Designing a nanobody against an Acidithiobacillus DNA-binding protein

The starting design is a nanobody that rests all three binding loops on a largely helical patch of its target, a sigma factor-like helix-turn-helix DNA-binding protein from Acidithiobacillus. Structures and effects on binding alike are computed by a model that predicts and judges the interface; none is measured.

Target sequence: MARSSIIATPTQLAALLKRLRLDHALTQKQLGEKMGLSQERISVIESHPEKLSIDQFLTVLMVLDARMEIRTGSSAVADTGNDEAEPW

Starting nanobody: QVQLQESGGGLVQPGGSLRLSCAASGLFAIPLAASWYRQAPGKERELVATTDFFGDETQYADSVKGRFTISRDNAKNTVSLQMNSLKPEDTAVYYCNLRLPVRGGYEDYWGQGTQVTVSS

Modelled complex:
Amino acid sequence: MARSSIIATPTQLAALLKRLRLDHALTQKQLGEKMGLSQERISVIESHPEKLSIDQFLTVLMVLDARMEIRTGSSAVADTGNDEAEPW
Amino acid sequence: QVQLQESGGGLVQPGGSLRLSCAASGLFAIPLAASWYRQAPGKERELVATTDFFGDETQYADSVKGRFTISRDNAKNTVSLQMNSLKPEDTAVYYCNLRLPVRGGYEDYWGQGTQVTVSS
Repeated sequence: MARSSIIATPTQLAALLKRLRLDHALTQKQLGEKMGLSQERISVIESHPEKLSIDQFLTVLMVLDARMEIRTGSSAVADTGNDEAEPW
Repeated sequence: QVQLQESGGGLVQPGGSLRLSCAASGLFAIPLAASWYRQAPGKERELVATTDFFGDETQYADSVKGRFTISRDNAKNTVSLQMNSLKPEDTAVYYCNLRLPVRGGYEDYWGQGTQVTVSS
């Protein structure tokens, strides 16, 4: 089932990575085996995903069968507070 | 197309050194792991050295610890194995292995192998 998440903070990113691993029924050790990393390294990645380089982060998503999408063009973020003030 | 090409094998006297190199082309992602394996005649292929996704954790077979060093240069897409204090029991075909990410997992890619012979 396709599913998306809104990620705005490192805490939300950490929760996402853990959820993705658990959706695949993988322990941290088993994910480590897929990536050639120790369980301890996986634990650090899940706790502090902000320390990954972009290349490393995208690779983790790929192994977990996920991809990053960037939404742009939504007027809600660009319009917060200012459009309500226009006299039209 | 991913291709791995090993080089640097050959004939060497006991106690000598060799440096194996594995050039990778066609990579579509950074490797999850880079490894060297070897296979002696009549034996199963065995792991010799591996380095991880970050390049700072390495593992070695007990028989080569302290003598062999794996290194990885992602900018040049190469993996090397420095082999020092070589012994006759190190005689084998050495294979480069890269584990690349794919959607939902990984795939292993192998080179053709390079022969190392340690003989007086």

Numbering runs sequentially along each chain, without an antibody scheme. In CDR1, the binder's Ile30 lies against target Asp55 and Gln56, and its Leu32 against Met35, Thr59 and Val63. In CDR2, Phe53 and Phe54 sit around target Leu37 and Gln56, while Asp56 and Glu57 form salt bridges with target Arg41. CDR3 hydrogen-bonds to the target backbone at Met62 and Val63, and its Arg103 pairs with target Asp65. Each step mutates the best design so far.

What does Phe54Val do in CDR2? Prediction: it is expected to hurt. The phenylalanine ring reaches target Leu37, Ile45, Leu52 and Gln56, and with valine the model cannot place the binder reliably. Valine is probably too short to fill this mostly hydrophobic site.

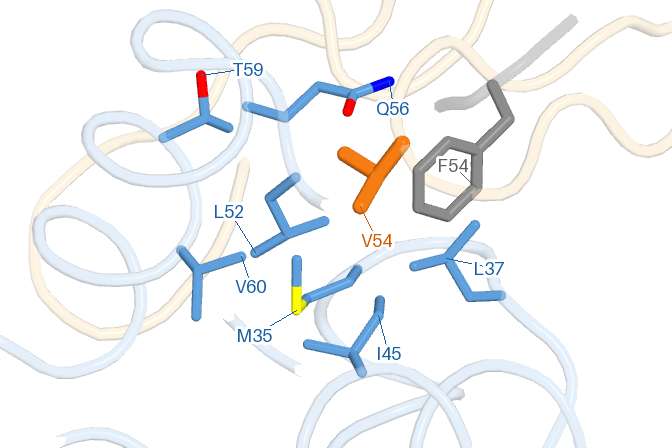
Phe54Val, with the old side chain gray, the new one orange and target residues, including Leu37, Ile45 and Leu52, blue. Only one of the repeated predictions is pictured each time, with dashes for its possible hydrogen bonds; a bond that most other predictions lack is treated as absent in the text.

How do Phe54Asn, Glu57Leu and Gly105Trp fare together? Prediction: the variant ranks lower. No dependable binding arrangement emerges. The mutations remove the ring, take away an acid paired with target Arg41, and add bulk where the backbone bonds to target Val63. Any of these could be responsible.

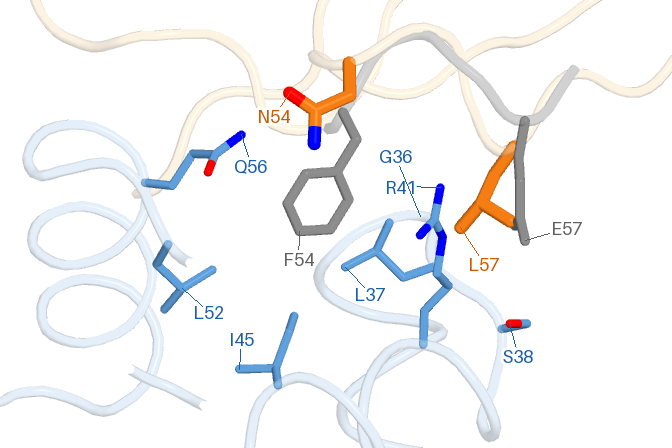
Phe54Asn and Glu57Leu, overlaid on the earlier design's pose near target Leu37, Arg41 and Ile45.

What about Arg99Trp in CDR3? Prediction: it is less likely to bind, by the model. Arginine only grazes target Glu33 and Lys34, yet tryptophan leaves the binder's position uncertain. A bulky, rigid ring may suit this charged edge poorly or disturb the loop.

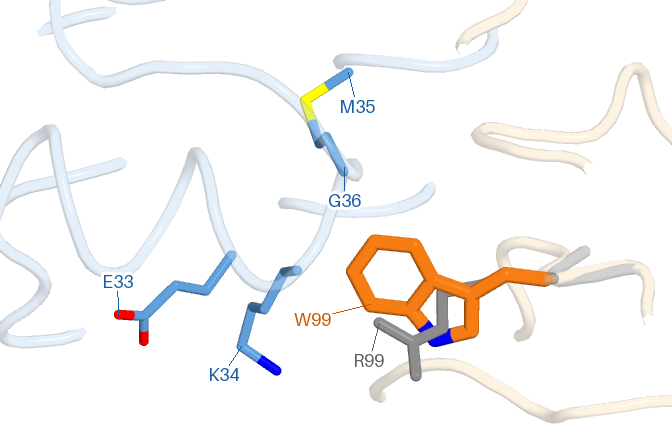
Arg99Trp, overlaid on the earlier design's pose beside target Glu33 and Lys34.

What happens with Ala29Gly in CDR1? Prediction: it ranks far better and becomes the best design so far. Alanine has no consistent contact, and glycine merely brushes target Thr59 and Met62. The gains lie elsewhere: binder Ile30 now rests on target Thr59 and hydrogen-bonds to it through its own backbone, and binder Asp52 forms a salt bridge with target Arg41. Losing the methyl group plausibly lets the loop settle closer to the helix.

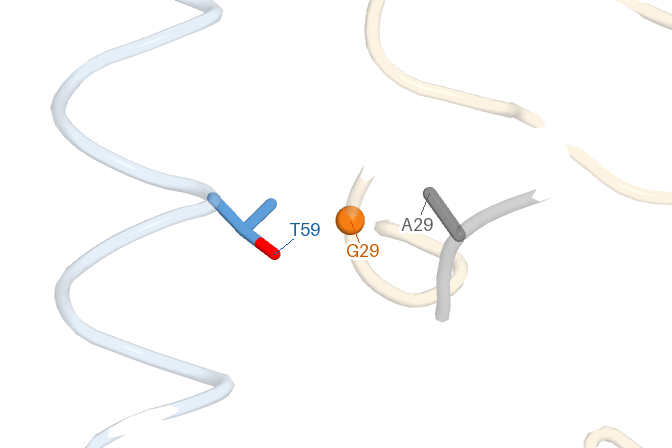
Ala29Gly beside target Thr59.

With Gly29 in place, what comes of Ile30Gln, Leu32Ile and Gly104His? Prediction: this is expected to be a far weaker binder. The model finds no convincing placement. Beforehand, Ile30 covers target Asp55, Gln56 and Thr59, Leu32 meets target Met35 and Val63, and Gly104 bonds to the backbone of target Met62. Polarity at 30 or bulk at 104 could be costly, but the effects cannot be separated.

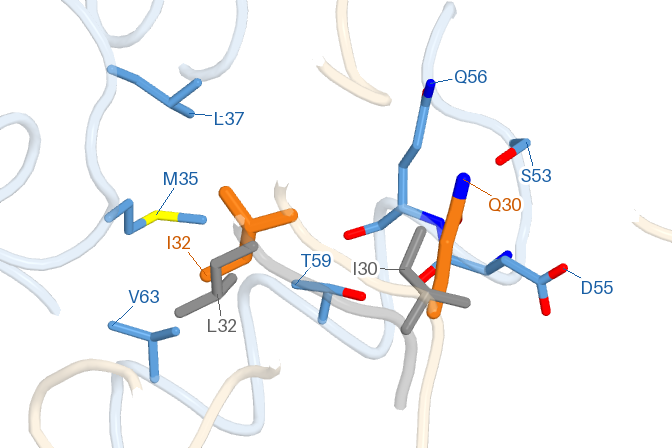
Ile30Gln and Leu32Ile near target Met35, Gln56, Thr59 and Val63.

How does Phe28Ile fare in CDR1? Prediction: it ranks worse. Phenylalanine leans on target Met62, whereas isoleucine finds no steady partner here. Binder Ile30 loses its hydrogen bond to target Thr59, and Phe53 leaves target Met35 and Leu37. New CDR2 contacts with target Gln56, Thr59 and Val60 apparently do not compensate.

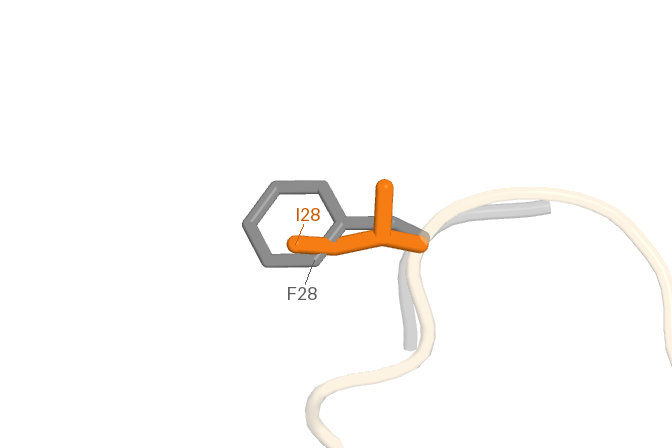
Phe28Ile, with the old binder overlaid on the new pose and no target residue near enough to draw.

What if Phe53Asn, Gly55Phe and Gly105Ser come together? Prediction: the combination is expected to hurt. The new Phe55 reaches target Leu37, Arg41, Val44 and Ile45, but Asn53 trades broad packing for a backbone hydrogen bond to target Gln56. Ser105 lacks glycine's backbone bond to target Val63, and the binder's Ile30 hydrogen bond and Asp52 salt bridge also go. The added ring seems not to cover these losses.

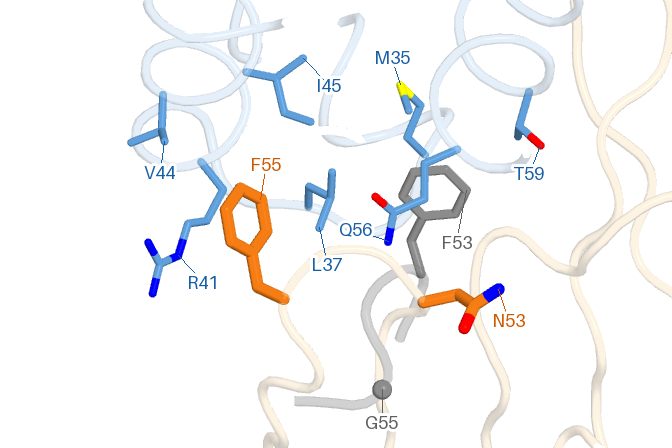
Phe53Asn and Gly55Phe among target Leu37, Arg41, Ile45 and Gln56.

What is the effect of Phe28Ile with Asp52Asn and Arg103Lys? Prediction: this is expected to be a stronger binder, and all three mutations carry forward. Ile28 keeps contact with target Met62 this time. Neutral Asn52 gives up the salt bridge to target Arg41 and lies against Leu37, while Lys103 preserves the charge pairing with target Asp65. Since Phe28Ile alone ranks worse, the other mutations probably matter, though neither is tested separately.

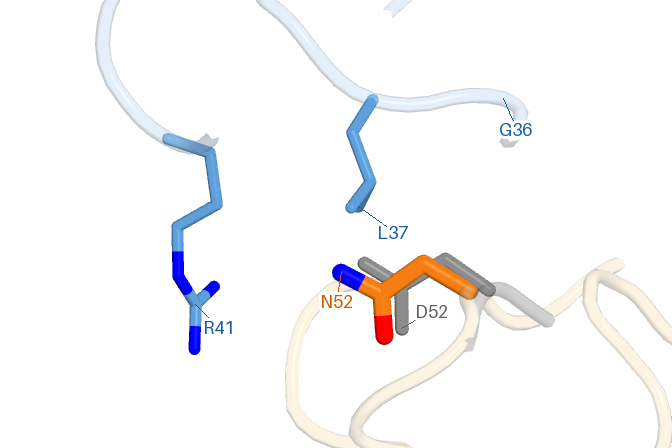
Asp52Asn beside target Gly36, Leu37 and Arg41.

What does Ala33Gly do in CDR1? Prediction: it ranks about the same and is not kept. Neither residue touches the target consistently, which fits a position with little direct role at the interface.

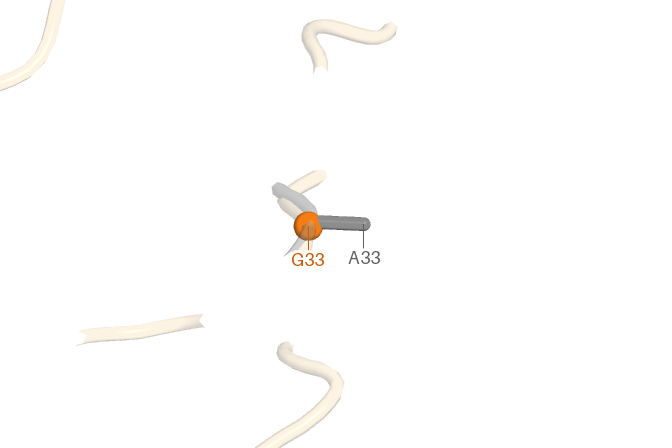
Ala33Gly, with no target residue close enough to show.

How does Phe54Leu compare? Prediction: it ranks lower. Leucine still meets target Leu37 and Ile45, but loses the ring's contacts with Arg41, Leu52 and Gln56. Being hydrophobic appears insufficient here without the reach of a broad, flat side chain.

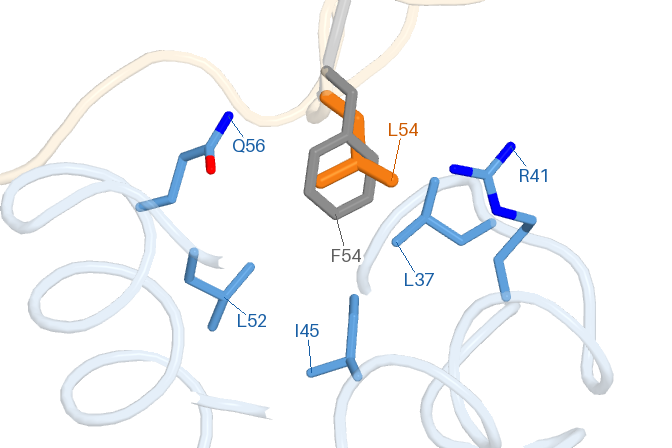
Phe54Leu among target Leu37, Arg41, Ile45, Leu52 and Gln56.

What about Gly29Thr? Prediction: it is expected to hurt. Threonine presses against target Thr59 and Met62, which glycine only skims, but binder Arg99 loses its hydrogen bonds to the backbone of target Glu33 and Lys34. With alanine also ranking below glycine, a side chain here may interfere with how the whole binder seats.

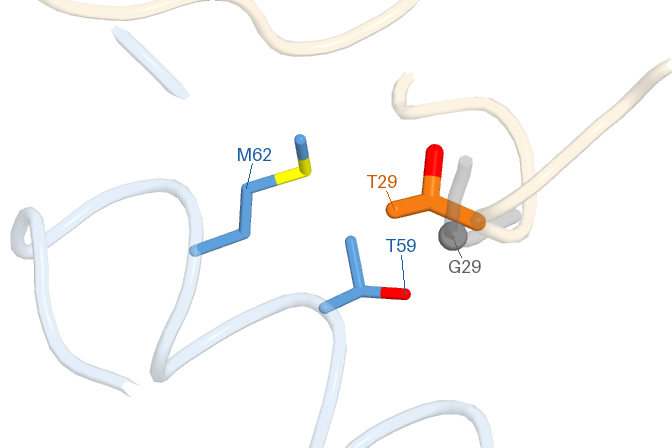
Gly29Thr beside target Thr59 and Met62.

What follows from Phe53Leu in CDR2? Prediction: the variant is expected to be a weaker binder. Phenylalanine spans target Met35, Leu37, Gln56, Thr59 and Val60. Leucine misses Val60 and makes only glancing contact with the rest, probably leaving the site underfilled, although binder Leu32 picks up target Thr59.

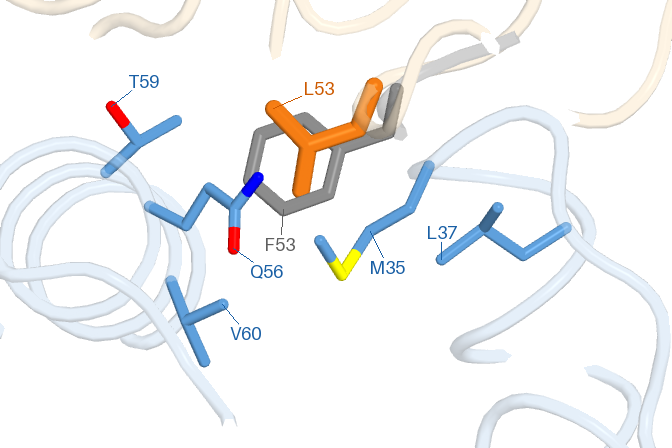
Phe53Leu among target Met35, Leu37, Gln56, Thr59 and Val60.

How does Arg99Lys fare? Prediction: it ranks higher and becomes the best design so far. Arginine's hydrogen bonds to target Glu33 and Lys34 disappear, and lysine has no lasting contact of its own. Binder Gly104 switches its backbone bond from target Met62 to Val63 and gains another to Lys34, while Tyr106 eases away from that target lysine. A slimmer, flexible residue may let CDR3 find a better fit than arginine or tryptophan allows.

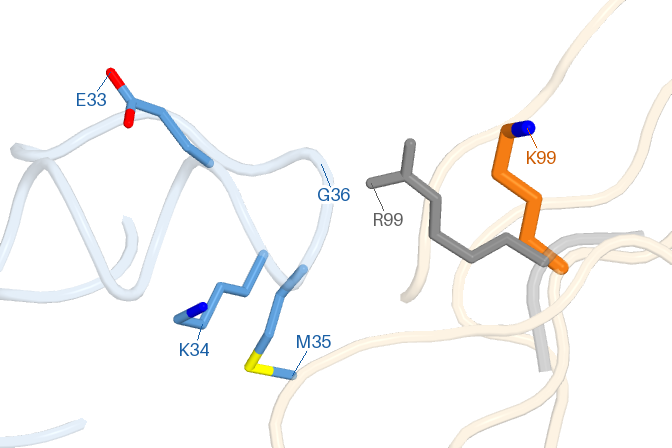
Arg99Lys near target Glu33, Lys34 and Met35.

With Lys99 in place, what does Gly105Val do? Prediction: it ranks worse. Glycine lightly touches target Lys34 and Val63, valine holds no regular contact, and binder Lys103 loses its salt bridge to target Asp65. A branched residue may restrict the backbone shape that positions this part of CDR3.

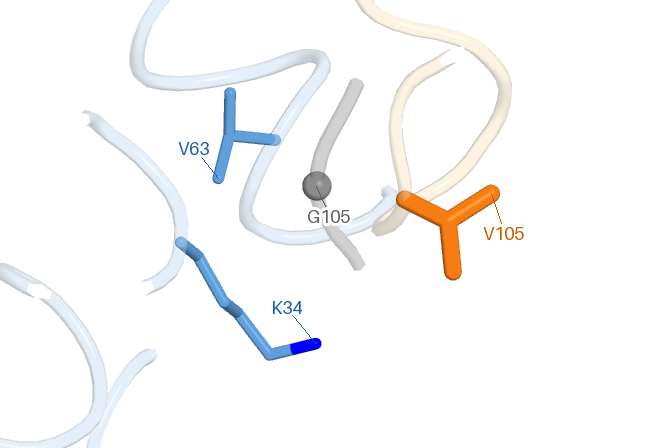
Gly105Val near target Lys34 and Val63.

What about Ile30Arg, Leu32Gln and Phe54Leu together? Prediction: the variant is far less likely to bind, by the model. Its position on the target is unresolved. A charge replaces the hydrophobic contact at target Thr59, a polar amide replaces the one at Met35 and Val63, and the ring at 54 is gone. Phe54Leu is unfavorable alone in an earlier design, and the CDR1 changes may add to the cost.

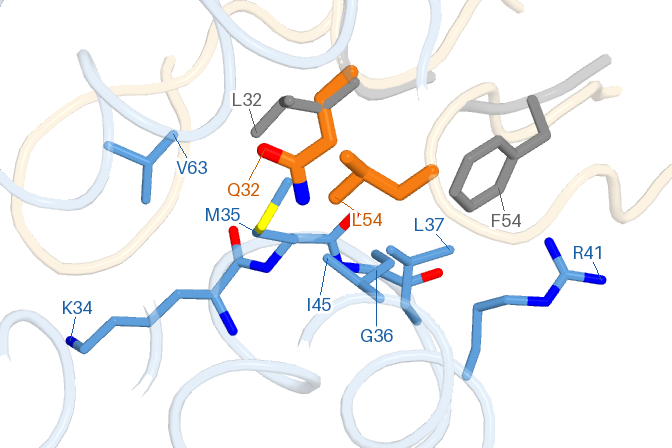
Phe54Leu and Leu32Gln, overlaid on the earlier design's pose near target Met35, Leu37, Ile45 and Val63.

How do Ile30Val, Phe53Ile and Phe54Asp perform? Prediction: they rank far lower. The model settles on no trustworthy complex. All three original side chains lie around target Gln56, and all three shrink. Aspartate also brings a charge to the site lined by target Leu37, Ile45 and Leu52, where burying it would probably be costly, though no single mutation can be blamed.

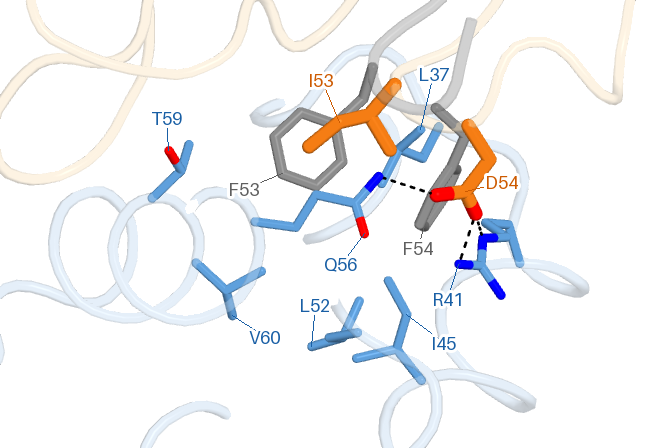
Phe53Ile and Phe54Asp near target Leu37, Ile45, Gln56 and Val60.

What does Phe54Leu do now that the binder carries Lys99? Prediction: it is again expected to hurt. Leucine retains target Arg41 this time, along with Leu37 and Ile45, and binder Tyr106 returns to target Lys34. The contacts with target Leu52 and Gln56 are lost in both backgrounds, suggesting that reaching them matters.

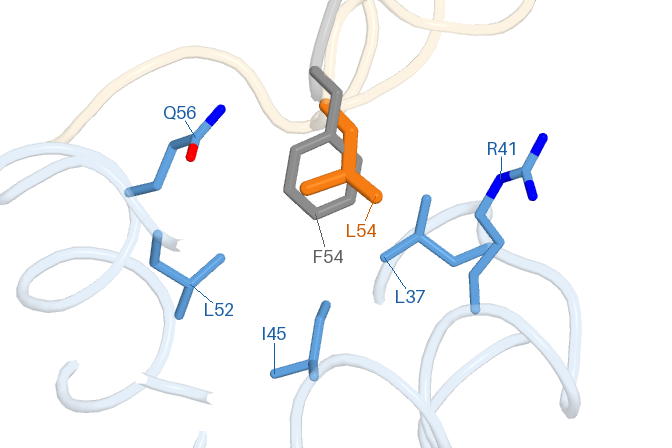
Phe54Leu with target Leu37, Arg41, Ile45, Leu52 and Gln56 around it.

What is the effect of Leu32Ile alone? Prediction: the ranking is essentially unchanged, and leucine stays. Isoleucine keeps target Met35 but loses Val63, while binder Tyr106 gains contact with target Lys34. This position seems to tolerate either hydrophobic shape.

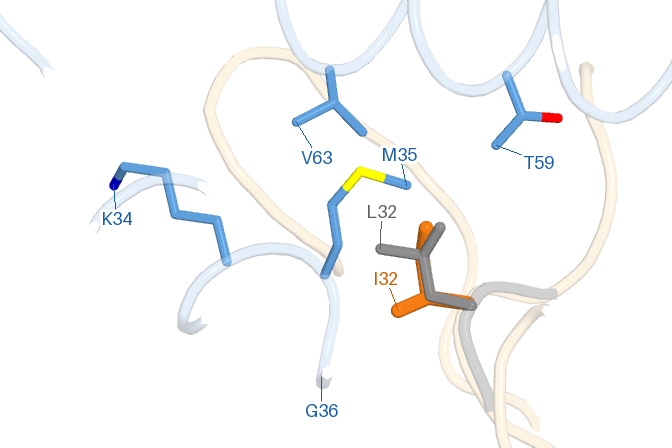
Leu32Ile near target Met35, Thr59 and Val63.

What happens with Ile28Thr, Gly104Arg and Tyr106Lys? Prediction: this is expected to be a far weaker binder. It cannot be placed with any certainty. Before the change, Ile28 touches target Met62, Gly104 hydrogen-bonds to target Lys34 and Val63, and Tyr106 just reaches that same lysine. New positive charges near Lys34 could be repelled, and replacing glycine could distort the loop, but neither effect is isolated.

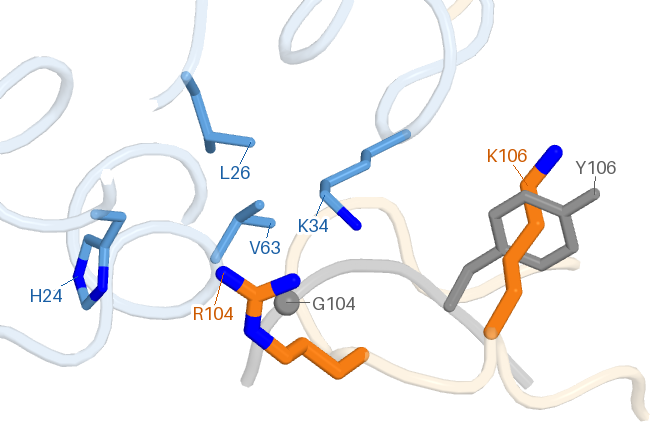
Gly104Arg and Tyr106Lys, overlaid on the earlier design's pose near target Lys34 and Val63.

The best design overall carries Phe28Ile, Ala29Gly, Asp52Asn, Arg99Lys and Arg103Lys. It ranks far better than the start, and its interface is predicted with confidence.

Final sequence: QVQLQESGGGLVQPGGSLRLSCAASGLIGIPLAASWYRQAPGKERELVATTNFFGDETQYADSVKGRFTISRDNAKNTVSLQMNSLKPEDTAVYYCNLKLPVKGGYEDYWGQGTQVTVSS

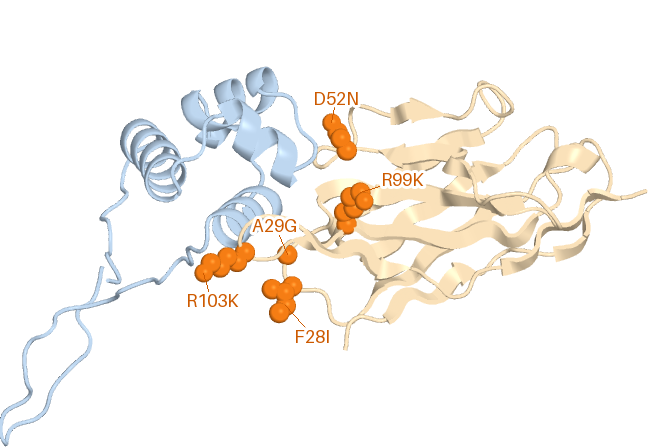
The whole final complex, with the target pale blue, the binder pale orange and side chains that differ from the start as orange spheres.

Against this target, the predictions favor phenylalanine at binder positions 53 and 54, covering the hydrophobic surface formed by target Met35, Leu37, Ile45, Leu52 and Val60. Even leucine ranks lower at either position. In CDR1, the favored design has hydrophobic side chains at 28, 30 and 32, with glycine at 29, which seems to let the Ile30 backbone bond to target Thr59.

At the edges, it pairs an acid at 56 with target Arg41 and a base at 103 with target Asp65. Its Pro101 rests on target Thr59 and Met62, lysine is preferred at 99, and glycines at 104 and 105 keep the CDR3 backbone near target Lys34 and Val63. The predictions argue against shrinking the central rings, adding a side chain at 29 or 105, and placing tryptophan at 99. More tentatively, because these mutations appear only in combinations, they also disfavor polar or charged residues at 30 and 32 and large ones at 104.